The target was virulence-associated protein D from Helicobacter bilis.

Target sequence: MSLSRKAINFDLSTNELKKHFNNTAEAYSQIKDFMLENGFTHRQYSGYASKEVMDDFSIELLTKRLSRKFTWLSTCVQNFDVTDIGEQHDLTHLFTDRTLQKDKNLIKQELKQ

Starting antibody Fv, with heavy (H:) and light (L:) chains each numbered sequentially: VH: QVQLQQSGAELARPGASVKLSCKASGYTSTDSTSNWVKQRTGQGLEWIGEISMSSGYTYYNEKFKGKATLTADKSSSTAYMQLSSLTSEDSAVYFCTRTDFSSYTSPDEFSYWGQGTLVTVSA VL: QAVVTQESALTTSPGETVTLTCRSSTGANIKGYDVNWVQEKPDHLFTGLIGGDSNRTPGVPARFSGSLIGDKAALTITGAQTEDEAIYFCALWGAFSSVFGGGTKLTVL

Every structure here, and every gain, loss or lack of change in binding, was computed rather than measured.

The first variant had threonine in place of L:Asn29, glutamate in place of L:Asp34 and glycine in place of L:Phe96. L:Asn29 had grazed target Asp33 and Glu37, L:Asp34 had formed salt bridges with target Arg65 and Arg68, and L:Phe96 had rested against target Asn38, Gly39, Glu52 and Met54. With these substitutions, predicted affinity fell sharply. No reliable bound structure emerged, and the loss could not be assigned to any one change.

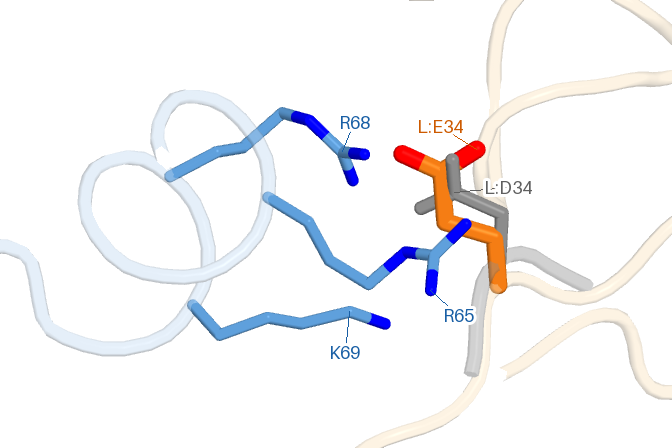
Glutamate (orange) in place of L:Asp34 (gray), overlaid on the earlier pose, with target Arg65, Arg68 and Lys69 (blue). Dashes in these pictures mark polar contacts in a single prediction; a bond that most other predictions lack is treated as absent in the text.

Next came proline in place of L:Ala28, a CDR-L1 residue that only brushed target Glu37. This produced much weaker modelled binding. The complex could not be placed with confidence. So faint a contact explained little, but proline restricts the backbone and may have distorted the loop.

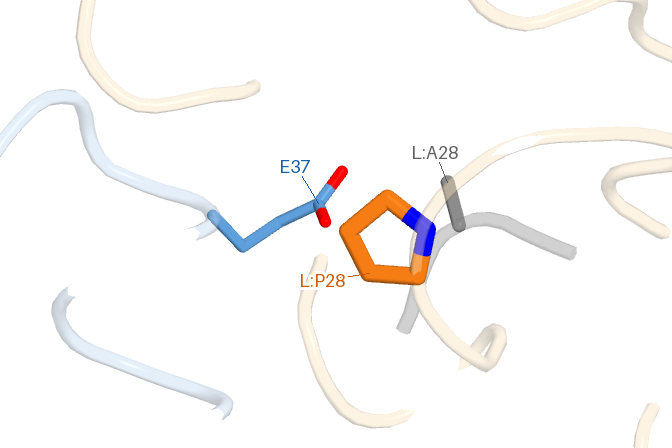
Proline in place of L:Ala28, overlaid on the earlier pose, near target Glu37.

Alanine in place of L:Phe96 removed the CDR-L3 ring lying against target Asn38, Gly39, Glu52 and Met54. The predicted interaction lost much of its strength against the running best, still the starting design. No dependable pose remained, probably because a methyl group could not cover the same surface.

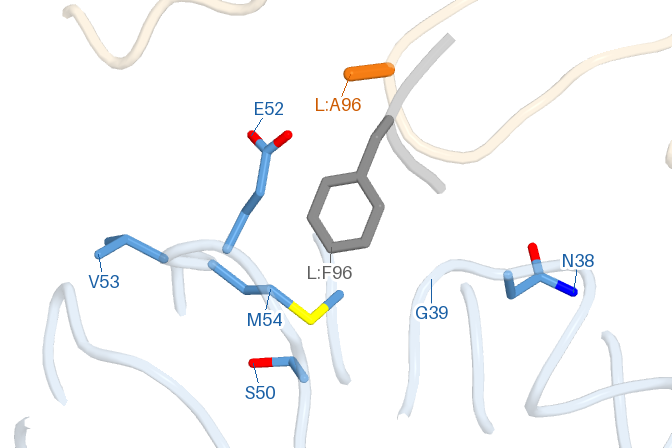
Alanine in place of L:Phe96, overlaid on the earlier pose, with target Asn38, Gly39, Glu52 and Met54.

Arginine in place of L:Phe96 put a long, positive side chain at the same patch, which included target Glu52. The computed verdict was strongly detrimental. The binding geometry was uncertain, and a possible charge pair apparently could not substitute for a flat, nonpolar ring.

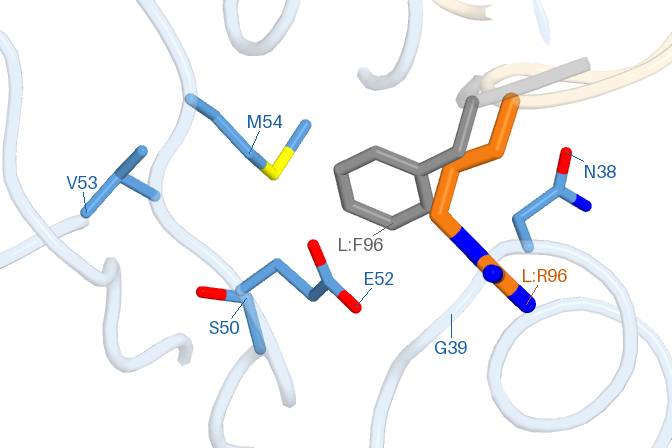
Arginine in place of L:Phe96, with target Asn38, Gly39, Glu52 and Met54.

Another variant combined isoleucine in place of H:Ser55, phenylalanine in place of H:Tyr57 and tyrosine in place of H:Phe101. H:Ser55 had hydrogen-bonded to target Asp55, H:Tyr57 had contacted target Leu3 and Val53, and H:Phe101 had leaned on target Phe57. Expected affinity was compromised. No trustworthy pose was found. Isoleucine could not have kept the serine's side-chain hydrogen bond, but either ring substitution might also have contributed.

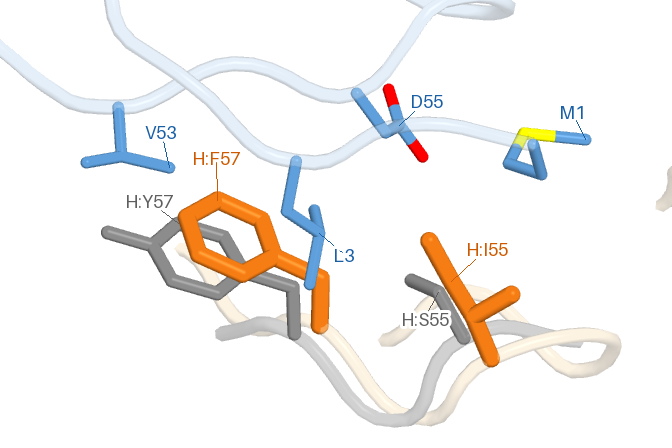
Phenylalanine in place of H:Tyr57 and isoleucine in place of H:Ser55, with target Met1, Leu3, Val53 and Asp55.

Glutamate in place of L:Asp34 was then tried alone, lengthening the CDR-L1 acid that paired with target Arg65 and Arg68. Predicted affinity dropped steeply, leaving no well-defined complex. Since the charge was unchanged, the salt bridges probably depended on aspartate's shorter reach.

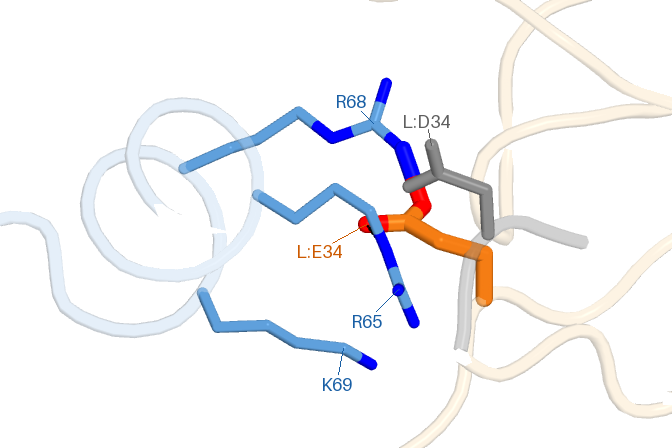
Glutamate in place of L:Asp34, with target Arg65, Arg68 and Lys69.

Asparagine in place of H:Asp108 neutralized a CDR-H3 residue that had no lasting contact with the target. It produced tighter modelled binding, and this variant became the running best. H:Asn108 made no steady contact either, but CDR-H2 rearranged its bonds. H:Tyr57 gained a hydrogen bond to the backbone of target Val53, and H:Tyr59 bonded to both the side chain and backbone of target Asp55, while H:Ser55 lost its bond to that aspartate. The benefit seemed indirect, perhaps a change in how the loops settled.

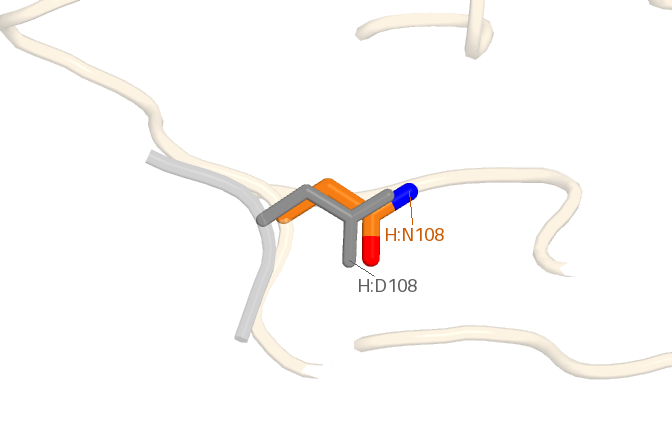
Asparagine in place of H:Asp108, with no target residue close enough to be drawn.

Threonine in place of H:Tyr57 shortened a residue that now lay against target Leu3, Val53 and Asp55 and bonded to the Val53 backbone. The computed interaction was far weaker than that of the running best. Its pose was unresolved. Threonine kept a hydroxyl but probably lacked the reach and surface of the ring.

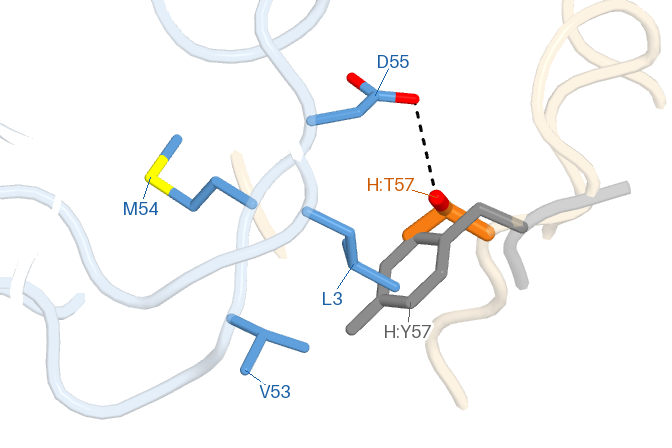
Threonine in place of H:Tyr57, with target Leu3, Val53, Met54 and Asp55.

Tyrosine in place of L:Phe96 added one hydroxyl to the ring facing target Asn38, Gly39, Glu52 and Met54. The prediction was severely detrimental, with no credible bound arrangement. Together with the alanine and arginine results, this suggested a snug site that needed a ring yet had no room or partner for a polar tip.

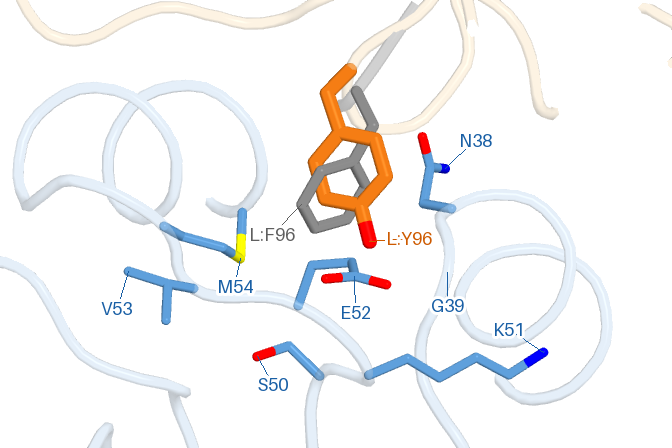
Tyrosine in place of L:Phe96, overlaid on the earlier pose, with target Asn38, Gly39, Glu52 and Met54.

The next variant carried aspartate in place of H:Ser106, arginine in place of L:Asn29 and tyrosine in place of L:Gly94. H:Ser106 had hydrogen-bonded to target Arg68, L:Asn29 had skimmed target Asp33, Phe34 and Glu37, and L:Gly94 had lightly touched target Asn38 and Arg65. Expected affinity was badly compromised. The variant had no confident placement. Crowding by the larger side chains was plausible, though none was tested alone.

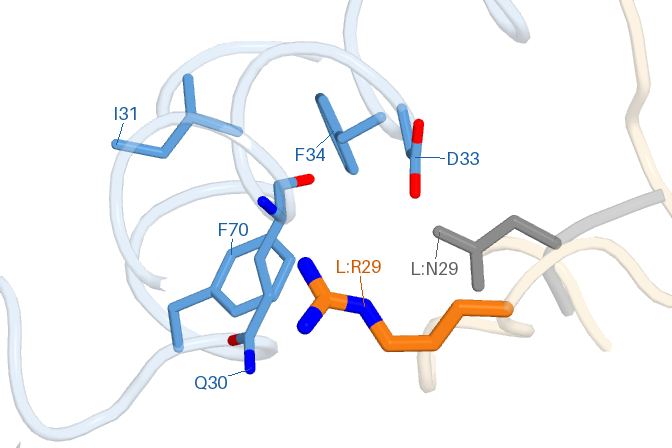
Arginine in place of L:Asn29, overlaid on the earlier pose, with target Gln30, Asp33, Phe34 and Phe70.

Methionine in place of H:Tyr104, serine in place of H:Thr105 and alanine in place of L:Gly32 came together. H:Tyr104 had lain against target Lys64, while the backbones of H:Thr105 and L:Gly32 had bonded to target Arg68 and Asn38, respectively. Predicted affinity rose, and all three joined H:Asn108 in the running best.

H:Met104 now contacted target Phe57, and H:Ser105 kept the Arg68 bond. L:Ala32 nestled against target Phe34 and Glu37, with backbone bonds to Asn38 and Arg65. Elsewhere, H:Tyr57 and H:Tyr59 reached target Met54, and the L:Asn29 backbone bonded to target Glu37. A flexible, nonpolar methionine suits an aromatic neighbour, and alanine's methyl may have filled a small gap, but the credit could not be divided.

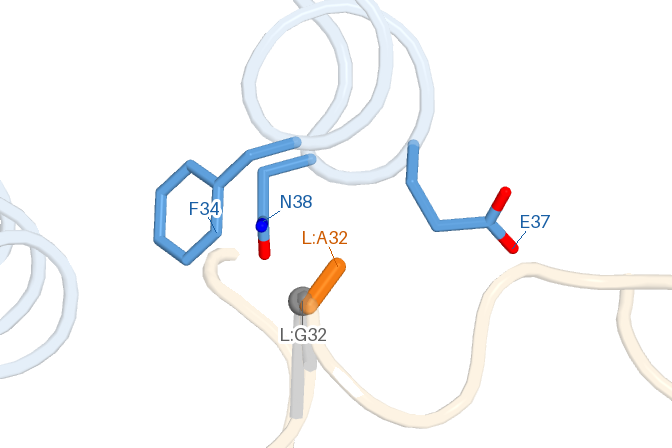
Alanine in place of L:Gly32, with target Phe34, Glu37 and Asn38.

Leucine in place of L:Tyr33 altered a residue that pressed against target Glu37, hydrogen-bonded to it, and made a backbone bond to target Lys69. The result was far weaker modelled binding, without a settled pose. Leucine offered neither a ring nor a hydroxyl, and either absence could have mattered.

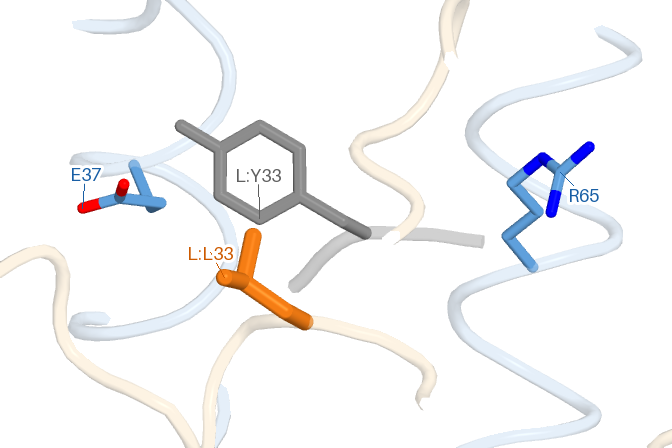
Leucine in place of L:Tyr33, with target Glu37 and Arg65.

Isoleucine in place of H:Thr99 changed a residue at the base of CDR-H3 that had no persistent target contact. The predicted interaction gained strength over the running best, and the substitution was carried forward. H:Ile99 also stayed clear of the target, but H:Asp31, H:Thr33 and H:Ser52 closed around target Phe57. H:Tyr57 and H:Tyr59 lost contact with target Met54, and H:Tyr59 gave up its bond to the target Asp55 backbone. Isoleucine may have improved packing within the antibody, repositioning the loops around Phe57.

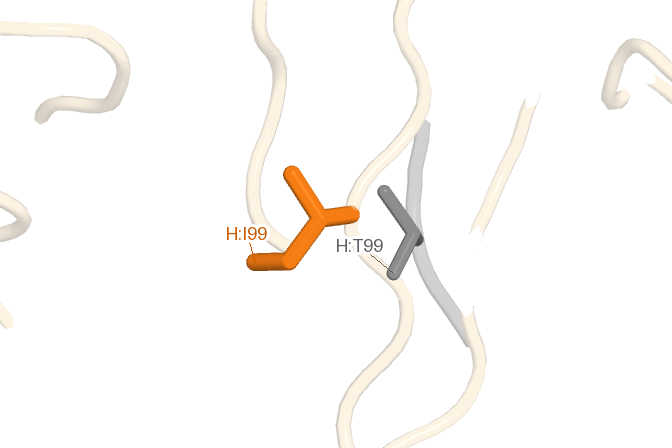
Isoleucine in place of H:Thr99, with no target residue near enough to be drawn.

Phenylalanine in place of L:Tyr33 removed only the hydroxyl from the residue engaging target Glu37 and Lys69. The computed verdict was detrimental, though less so than for leucine. The backbone bond to Lys69 survived, but both the hydrogen bond and the packing with Glu37 disappeared, as did the bond from L:Ala32 to target Arg65. The ring seemed to help preserve the pose, with the hydroxyl securing Glu37.

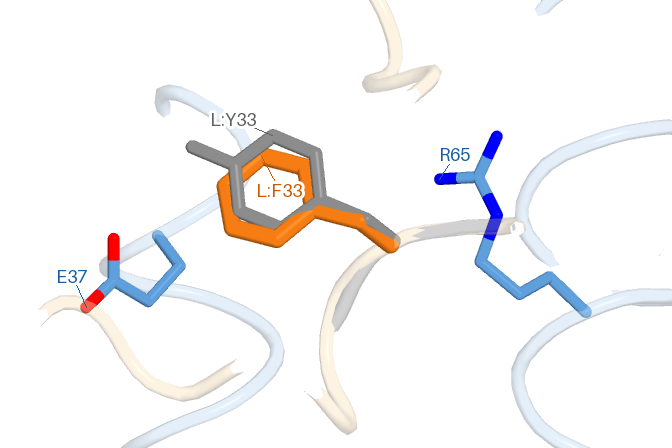
Phenylalanine in place of L:Tyr33, with target Glu37 and Arg65.

A further variant had glycine in place of H:Ser32, leucine in place of L:Gly52 and aspartate in place of L:Gly94. The old residues had made only glancing contacts: H:Ser32 with target Phe57, L:Gly52 with target Arg68, and L:Gly94 with target Asn38 and Arg65. Expected affinity was heavily compromised, and the pose was indeterminate. The light-chain glycines may have occupied tight spaces, but no single cause was isolated.

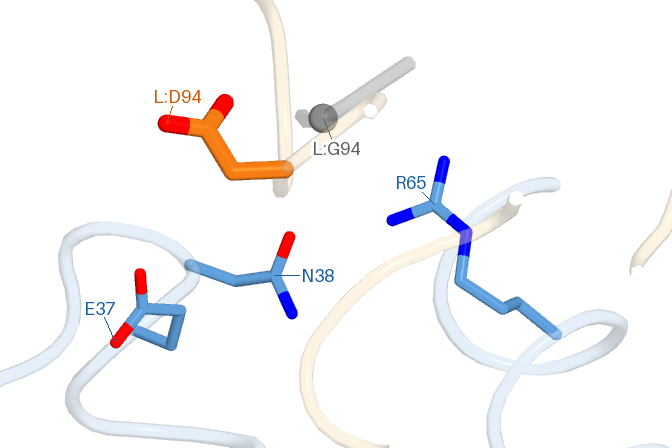
Aspartate in place of L:Gly94, overlaid on the earlier pose, with target Glu37, Asn38 and Arg65.

Proline in place of H:Asp100 stiffened CDR-H3 at a position without consistent target contact. Predicted affinity fell greatly. The proline made no steady contact either, but H:Ser52 and H:Ser54 came off target Phe57. H:Ser52 bonded to target Asp55 instead, H:Tyr57 shifted from target Asp55 to Val53, and H:Tyr59 bonded to the Val53 backbone. A reshaped loop may have loosened the enclosure of Phe57.

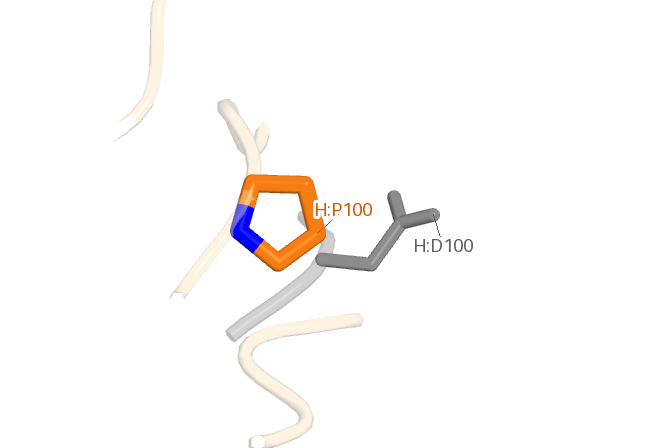
Proline in place of H:Asp100, with no target residue within drawing range.

The best design overall carried H:Ile99, H:Met104, H:Ser105, H:Asn108 and L:Ala32. It had a confidently modelled interface and was predicted to bind far better than the start.

Final sequence: VH: QVQLQQSGAELARPGASVKLSCKASGYTSTDSTSNWVKQRTGQGLEWIGEISMSSGYTYYNEKFKGKATLTADKSSSTAYMQLSSLTSEDSAVYFCTRIDFSSMSSPNEFSYWGQGTLVTVSA VL: QAVVTQESALTTSPGETVTLTCRSSTGANIKAYDVNWVQEKPDHLFTGLIGGDSNRTPGVPARFSGSLIGDKAALTITGAQTEDEAIYFCALWGAFSSVFGGGTKLTVL

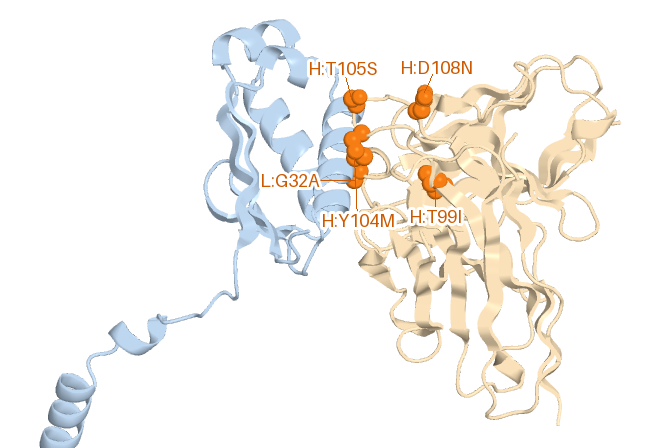
The final complex, with the target pale blue, the binder pale orange and the substituted side chains as orange spheres.

The predictions favored a binder that surrounded target Phe57, using H:Phe101 and H:Met104, which also reached target Leu61, together with small CDR-H1 and CDR-H2 residues. Nearby, they favored a large ring at H:Tyr57 against target Leu3 and Asp55, and hydroxyls at H:Ser55 and H:Tyr59 for bonding to that aspartate. In the final model, the CDR-H3 backbone also engaged target Lys64.

On the light chain, the basic patch of target Arg65, Arg68 and Lys69 was met by L:Asp34 and L:Asp53, with the short acid preferred at L:Asp34. Target Glu37 was best served by the ring and hydroxyl of L:Tyr33, beside a small L:Ala32, and the patch around target Asn38 and Met54 by the plain ring of L:Phe96.

The models disfavored even conservative substitutions at L:Tyr33, L:Asp34 and L:Phe96, along with shortening H:Tyr57 and placing proline at L:Ala28 or H:Asp100. Enlarging L:Gly52 or L:Gly94 was suspect, though tested only in combinations. The predictions favored keeping the main contacts intact while making modest changes beside and behind them.